Student: How does a binder hold a surface where exposed hydrophobic side chains and small alanines lie among charged residues and loops with open backbone groups? That is the problem at this site on a DUF1857 family protein from Alcaligenaceae.

The target sequence is: MQINDPRVPLIQPLTRMDIWHGLVLRAHHPTEFIMGLESCVIETQEEQSGQTLLTRVLDFGPFQVHDRVTLTPMHEVRVLAPATDRWPRSEATVTVEEPEEGAIFLRFTYELDLADDSDDMDETTVEIRKQAYVAADLDTVKRIREIAAIRKAH

The starting minibinder, 83 residues long, is: GETPFEYIVNFLAETDDPDEAREEIAIHLILPNGSALAFVVKLLIKRLEKLYKNGSEDFSKEELEKAIKRAKEVLESMEKRNQ

Folding the sequences together gives this model.
Amino acid sequence: MQINDPRVPLIQPLTRMDIWHGLVLRAHHPTEFIMGLESCVIETQEEQSGQTLLTRVLDFGPFQVHDRVTLTPMHEVRVLAPATDRWPRSEATVTVEEPEEGAIFLRFTYELDLADDSDDMDETTVEIRKQAYVAADLDTVKRIREIAAIRKAH
Amino acid sequence: GETPFEYIVNFLAETDDPDEAREEIAIHLILPNGSALAFVVKLLIKRLEKLYKNGSEDFSKEELEKAIKRAKEVLESMEKRNQ
């Protein structure tokens, strides 16, 4: 997803710092980004090899998700949710890319280790998941832009 | 042979517990990073309403009405918890 378009210079661009600040805020305070999330507890935080490592408990009310977050400053947030007896292992990654100067993109990548083979994946389910992930990614970018605008307004 | 979509619709039609429905949707459709969950529930409602309007070979109108009602209760529950 493209964040800045250098061909439209009159639009207020986000800096890499603006984007990173939003991603860090999302990692530490996901309740500000995720509808239905009641609370997030940071169990541990470590600094290692230039990265921040978090373990989190995400409380959705009827169920909880335990995950691990790796923050690589100015570059990437990686979220790993280990497999449980109820759901498979998953990984979500947001990478900040700048293939050309001034053209900043966020790449959202999702990996899921399915418990069963792919013949259980019907066309309707695949389409719903795909559309939902795109909508969630767009909402994350929208929220990052809103947060940056508030900071600039002082 | 039940597909994940058929399973979820039937489950929503039979359950009376929106918390149970929310967890089951997450397990079978969204998966553990819950950032997409509310969007899946919204899209599921839209899809079910389209099936209800157009008719379905796989589900009766009564089943679709029950599933839609439960899915809307799930969405409402999620919105309420974020107040």

Tutor: It has to cover nonpolar surface while leaving polar groups with partners or access to water. We can compare a series of variants, each against the template, meaning the best design so far. All structures and binding effects here are computed predictions, not measurements.

Student: Does changing binder Phe39 to Ser strengthen or weaken the complex?

Tutor: Neither, by prediction. In helix 3, Phe39 lies across target Ala132, Ala135, Ala136 and Asp139, while serine reaches only Ala132. Some contacts elsewhere also disappear, and the structure doesn't explain why these losses cost so little. The template keeps Phe39.

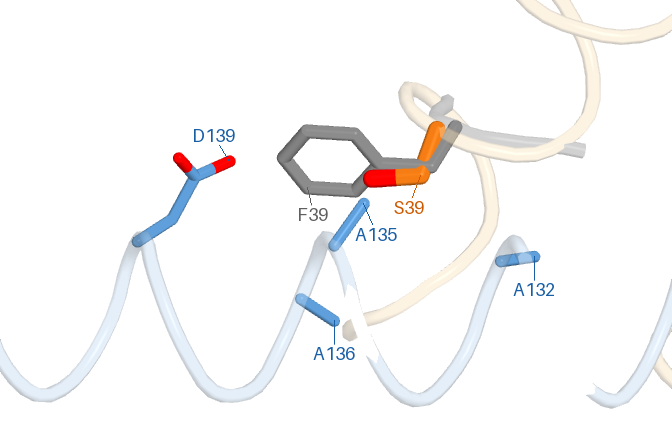
Binder Phe39 to Ser beside target Ala132, Ala135, Ala136 and Asp139, with the old side chain gray, the new one orange and target residues blue. Here and below, any dashes link polar atoms that lie close in one sampled model; the text follows the consensus of the predictions, so the two can differ.

Student: Does the binder bind better with Ala36 to Ser?

Tutor: No, predicted binding is about the same. Either residue in helix 3 rests against target Ala132 and Tyr133. The added hydroxyl seems to fit but finds no hydrogen bond to the target. Alanine stays.

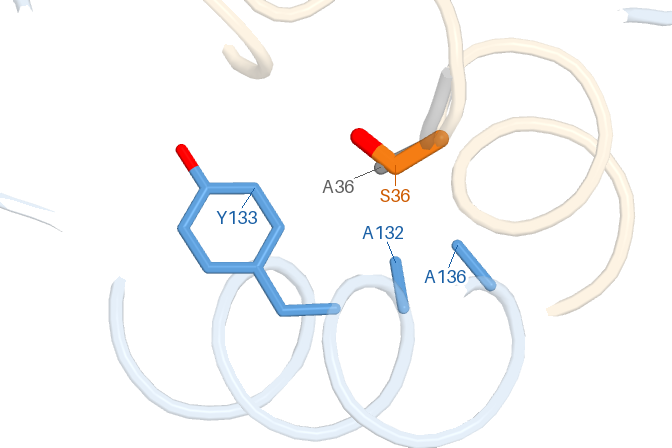
Binder Ala36 to Ser, with target Ala132, Tyr133 and Ala136.

Student: Assume Ile27 to Met is introduced. Is binding predicted to drop?

Tutor: No, it's predicted to stay level. Ile27, in binder helix 2, touches target Trp87. The longer methionine also reaches target Arg86, and binder Leu31 meets target Tyr133. Its greater flexibility may offset the extra contact, and the template is unchanged.

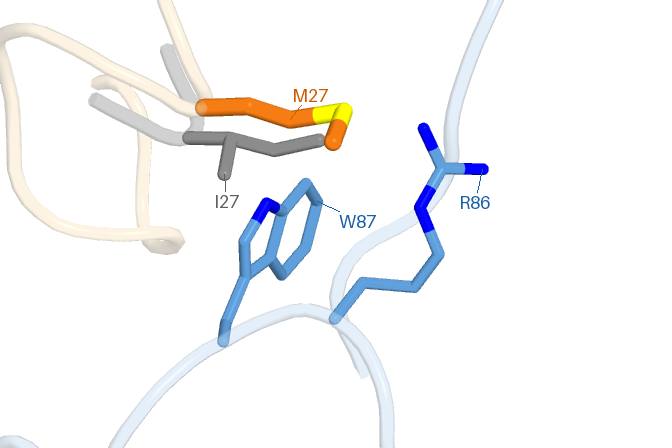
Binder Ile27 to Met, with target Arg86 and Trp87.

Student: Does Arg47 to Tyr strengthen or weaken the complex?

Tutor: It's expected to do neither. Arg47, in binder helix 3, leans on target Thr124. Tyrosine keeps that contact and extends to target Ile128. A ring is a reasonable partner for isoleucine, but it brings no clear advantage, so arginine remains.

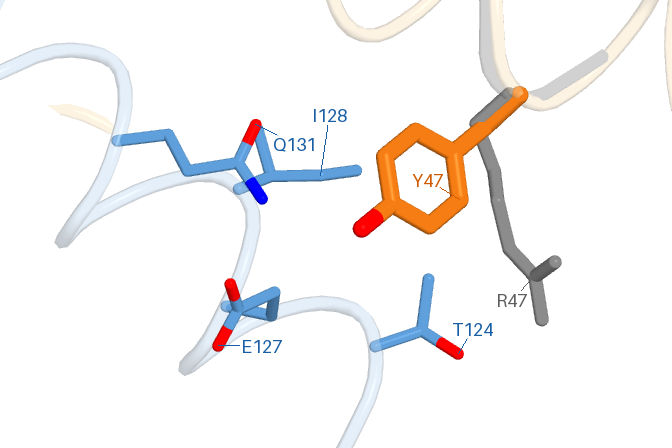
Binder Arg47 to Tyr, with target Thr124, Glu127, Ile128 and Gln131.

Student: Is the target bound better with Leu44 to Ile?

Tutor: Yes, better in the prediction, and this becomes the template. Both side chains, in binder helix 3, only graze target Ile128, so direct contact doesn't explain it. Elsewhere, binder Glu23 meets target Pro62, binder Ile30 meets target Pro88, and the backbone of binder Ala26 hydrogen-bonds to target Trp87. The backbones of binder Phe5 and Ile30 lose their bonds to target Asp122 and Tyr133, respectively. Branching closer to the backbone may alter how the binder's helices settle.

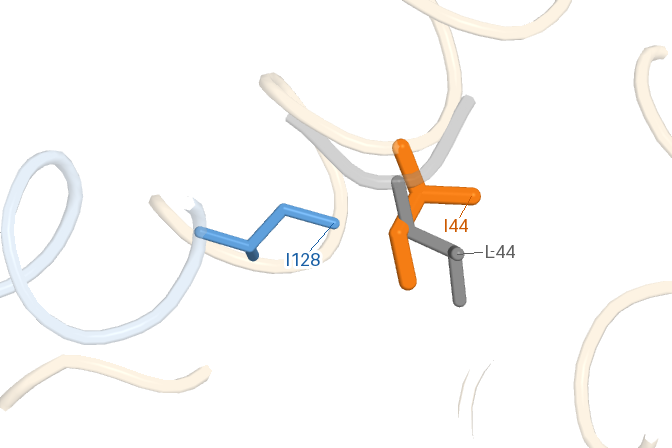
Binder Leu44 to Ile, with target Ile128.

Student: Suppose we change Phe5 to Asn. Is binding predicted to drop?

Tutor: Yes, it's predicted to drop sharply. From binder helix 1, Phe5 covers target Thr124 and Ile128, whereas asparagine merely brushes target Asp122. Binder Thr3 also leaves Asp122, among other losses, although binder Arg47 gains contact with Ile128. A small polar amide probably cannot replace the ring's hydrophobic cover. Phe5 stays.

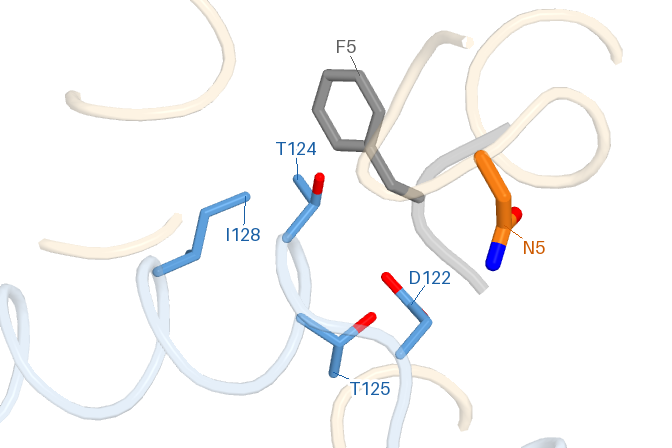
Binder Phe5 to Asn, with target Asp122, Thr124, Thr125 and Ile128.

Student: Does Asn33 to Gly make the complex stronger or weaker?

Tutor: Weaker, as modelled. Asn33 sits in the loop between binder helices 2 and 3, in faint contact with target Ile34, Phe60, Ala92 and Tyr133. Glycine only skims target Leu58 and Phe60. The backbones of binder Ala26 and Ile30 lose hydrogen bonds to target Trp87 and Arg129, and binder Glu23 leaves target Pro62. Asparagine may help shape the loop, and it is retained.

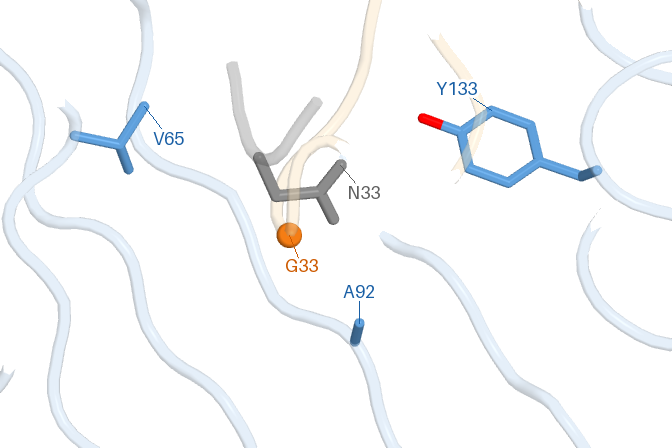
Binder Asn33 to Gly, with target Val65, Ala92 and Tyr133.

Student: Does the binder bind better with Asn33 to Ile?

Tutor: No, predicted binding is worse. Isoleucine presses against target Ser90, Glu91 and Ala92, yet binder Glu23, Ala26 and Ile30 lose the same interactions as with glycine. Since removing the side chain and making it hydrophobic have similar costs, asparagine plausibly supports a loop geometry that neither reproduces. The template keeps it.

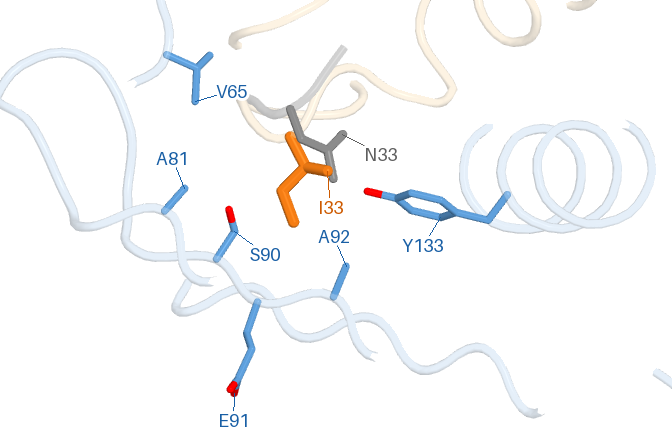
Binder Asn33 to Ile, with target Ser90, Glu91, Ala92 and Tyr133.

Student: Assume Glu79 to Asp is introduced. Should we expect binding to fall?

Tutor: No, it's expected to hold steady. Glu79, in binder helix 4, lies against target Met35, which the shorter aspartate hardly reaches. That particular contact seems to contribute little. Glutamate stays.

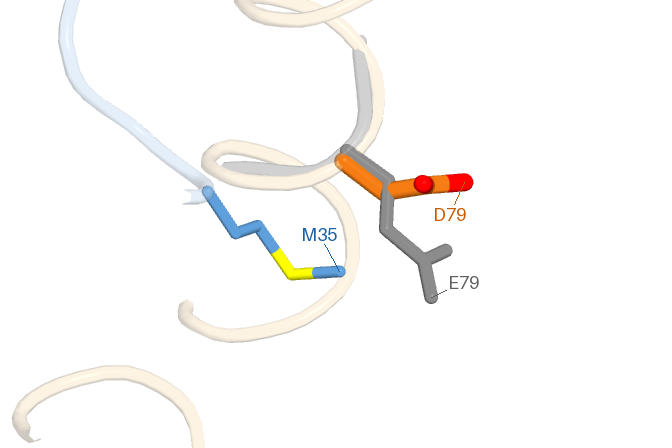
Binder Glu79 to Asp, with target Met35.

Student: Does Asn82 to Trp strengthen or weaken the complex?

Tutor: Neither, in the model. At the end of binder helix 4, Asn82 touches target Met35 and hydrogen-bonds to the backbone of target Ile34 and Gly36. Tryptophan bonds to the backbone of target Thr31 and Ile34 while resting on Ile34 and Met35. Both side chains can donate hydrogen bonds, which may make them interchangeable here. Asparagine remains.

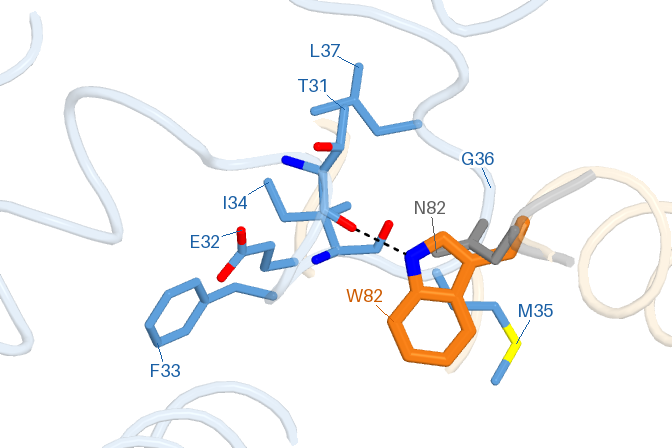
Binder Asn82 to Trp, with target Thr31, Ile34, Met35 and Gly36.

Student: Is binding better with Thr3 to Asn?

Tutor: No, it's computed to be about the same. Either small polar residue in the binder's opening loop touches target Asp122. The backbone of binder Phe5 gains hydrogen bonds to target Asp122 and Thr125, but these may simply replace bonds to water. Threonine is kept.

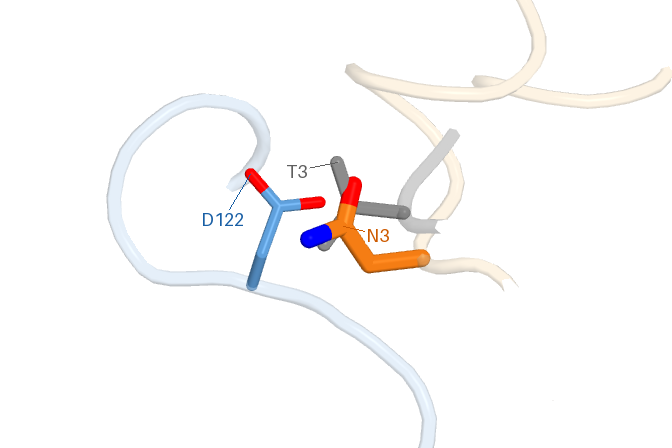
Binder Thr3 to Asn, with target Asp122.

Student: Suppose we change Arg81 to Lys. Is binding predicted to drop?

Tutor: No, it's predicted to stay level. From binder helix 4, both residues contact target Glu38 and form a salt bridge with it, so either positive group appears to serve. The template keeps arginine.

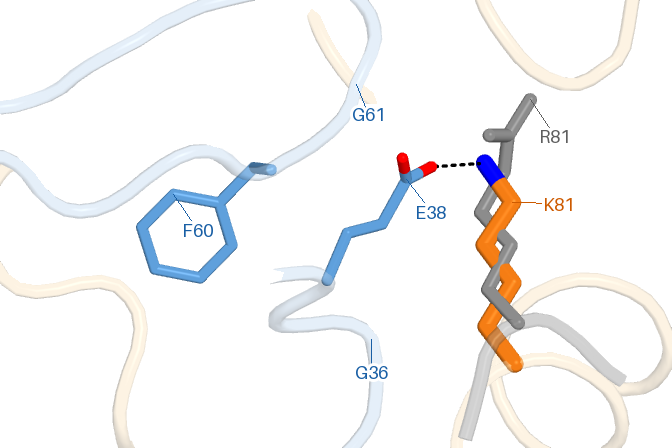
Binder Arg81 to Lys, with target Gly36, Glu38, Phe60 and Gly61.

Student: Does Arg22 to Leu strengthen or weaken the complex?

Tutor: It strengthens the predicted complex, and Leu22 joins Ile44 in the template. Arg22, in binder helix 2, touches target Pro62 and hydrogen-bonds to the backbone of target Gly36 and Phe60. Leucine keeps only the proline contact, but helix 4 gains interactions. Binder Met78 forms a backbone-to-backbone hydrogen bond with target Gly36, binder Arg81 meets target Gly61, and binder Asn82 bonds to the backbone of target Thr31. A compact nonpolar residue may suit the proline ring, avoid the cost of dehydrating a charge and leave room for helix 4.

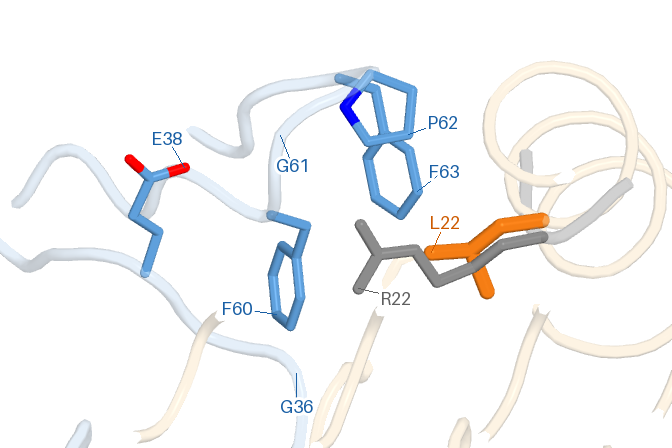
Binder Arg22 to Leu, with target Gly36, Phe60, Gly61, Pro62 and Phe63.

Student: On this template, does the binder bind better with Asn82 to Trp?

Tutor: No, the prediction is again about the same. Binder Asn82 now already bonds to the backbone of target Thr31 and Ile34. Tryptophan preserves that and lies against target Ile34 as well as Met35, but the bond between binder Met78 and target Gly36 disappears. Gain and loss may cancel, and asparagine stays.

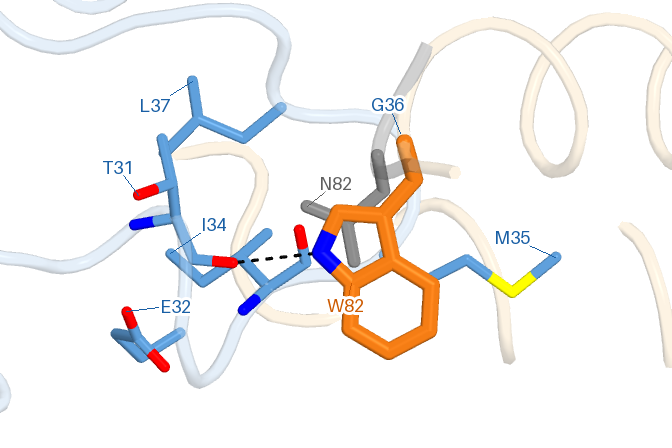
Binder Asn82 to Trp, with target Thr31, Glu32, Ile34, Met35 and Gly36.

Student: Assume Ser35 to Glu is introduced. Is binding expected to fall?

Tutor: No, it's expected to remain level. Both residues, in binder helix 3, touch target Ile34. Glutamate adds a salt bridge to target Arg26, and binder Ile30 reaches target Met121. The bridge may only repay the cost of dehydrating and ordering the charged groups. Serine is retained.

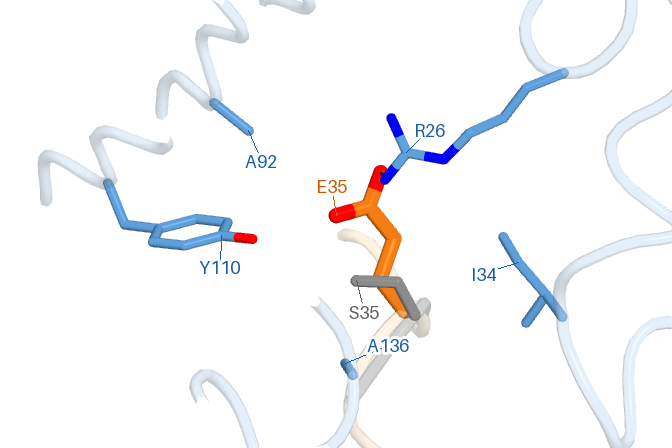
Binder Ser35 to Glu, with target Arg26 and Ile34.

Student: Does Leu31 to Gly make the complex stronger or weaker?

Tutor: Stronger, by prediction, so Gly31 enters the template. In the binder loop after helix 2, leucine only grazes target Trp87, Arg129 and Tyr133, and glycine is similarly loose against target Trp87, Pro88 and Leu112. The gains lie elsewhere: binder Glu24 forms a salt bridge with target Arg86, binder Leu22 reaches target Phe63, and binder Pro4 meets target Thr125. Binder Ala26 loses its backbone bond to Trp87, and binder Val40 leaves target Ile128. Glycine's small size and backbone freedom may let the neighboring helices sit better.

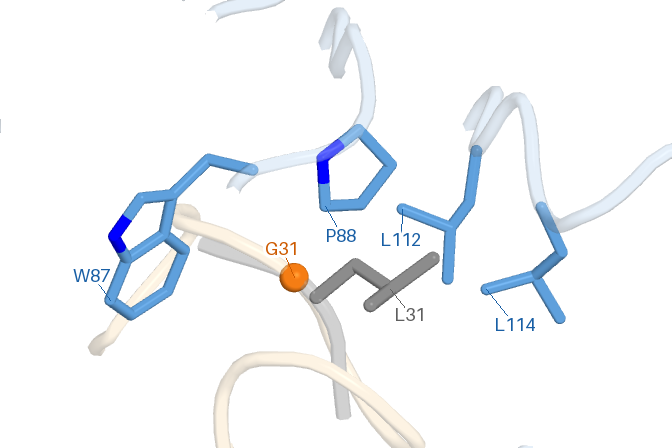
Binder Leu31 to Gly, with target Trp87, Pro88, Leu112 and Leu114.

Student: Which design comes out best overall?

Tutor: The one combining Leu44 to Ile, Arg22 to Leu and Leu31 to Gly. Its predicted binding is far better than the start's, and its interface is modelled with confidence.

Its sequence is: GETPFEYIVNFLAETDDPDEALEEIAIHLIGPNGSALAFVVKLIIKRLEKLYKNGSEDFSKEELEKAIKRAKEVLESMEKRNQ

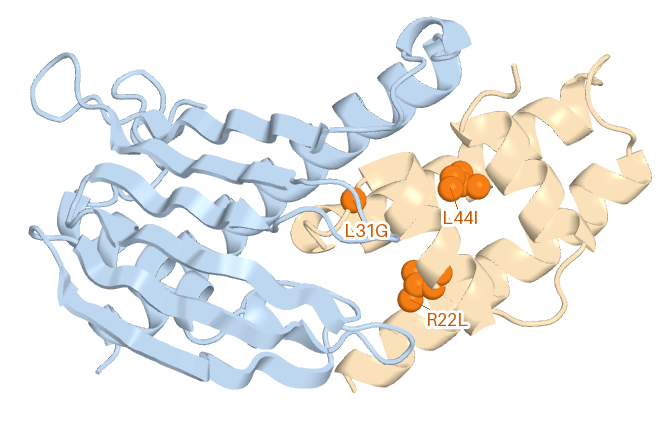
The whole final complex, with the target pale blue, the binder pale orange and the side chains that differ from the start as orange spheres.

Student: So what does this target want from a binder?

Tutor: The predictions favor hydrophobic cover, with binder Phe5 over target Thr124 and Ile128, and binder Leu22 against target Pro62 and Phe63. They also favor residues that seem to act through shape: binder Ile44, Gly31 and Asn33. Between the latter two, binder Pro32 nestles among target Val65, Ala81, Trp87, Pro88 and Ser90, though no variant tests it.

Among the polar contacts, binder Glu23 and Glu24 pair with target Arg86, either arginine or lysine at binder position 81 pairs with target Glu38, and a hydrogen-bond donor at binder position 82 meets the target backbone around Ile34. Binder positions 3, 27, 35, 36, 39, 47 and 79 tolerate the replacements tried.

The predictions argue against trading the binder's Phe5 ring for a small polar group, or its Asn33 for glycine or isoleucine. They also argue against counting on an added contact without checking how the rest of the interface responds.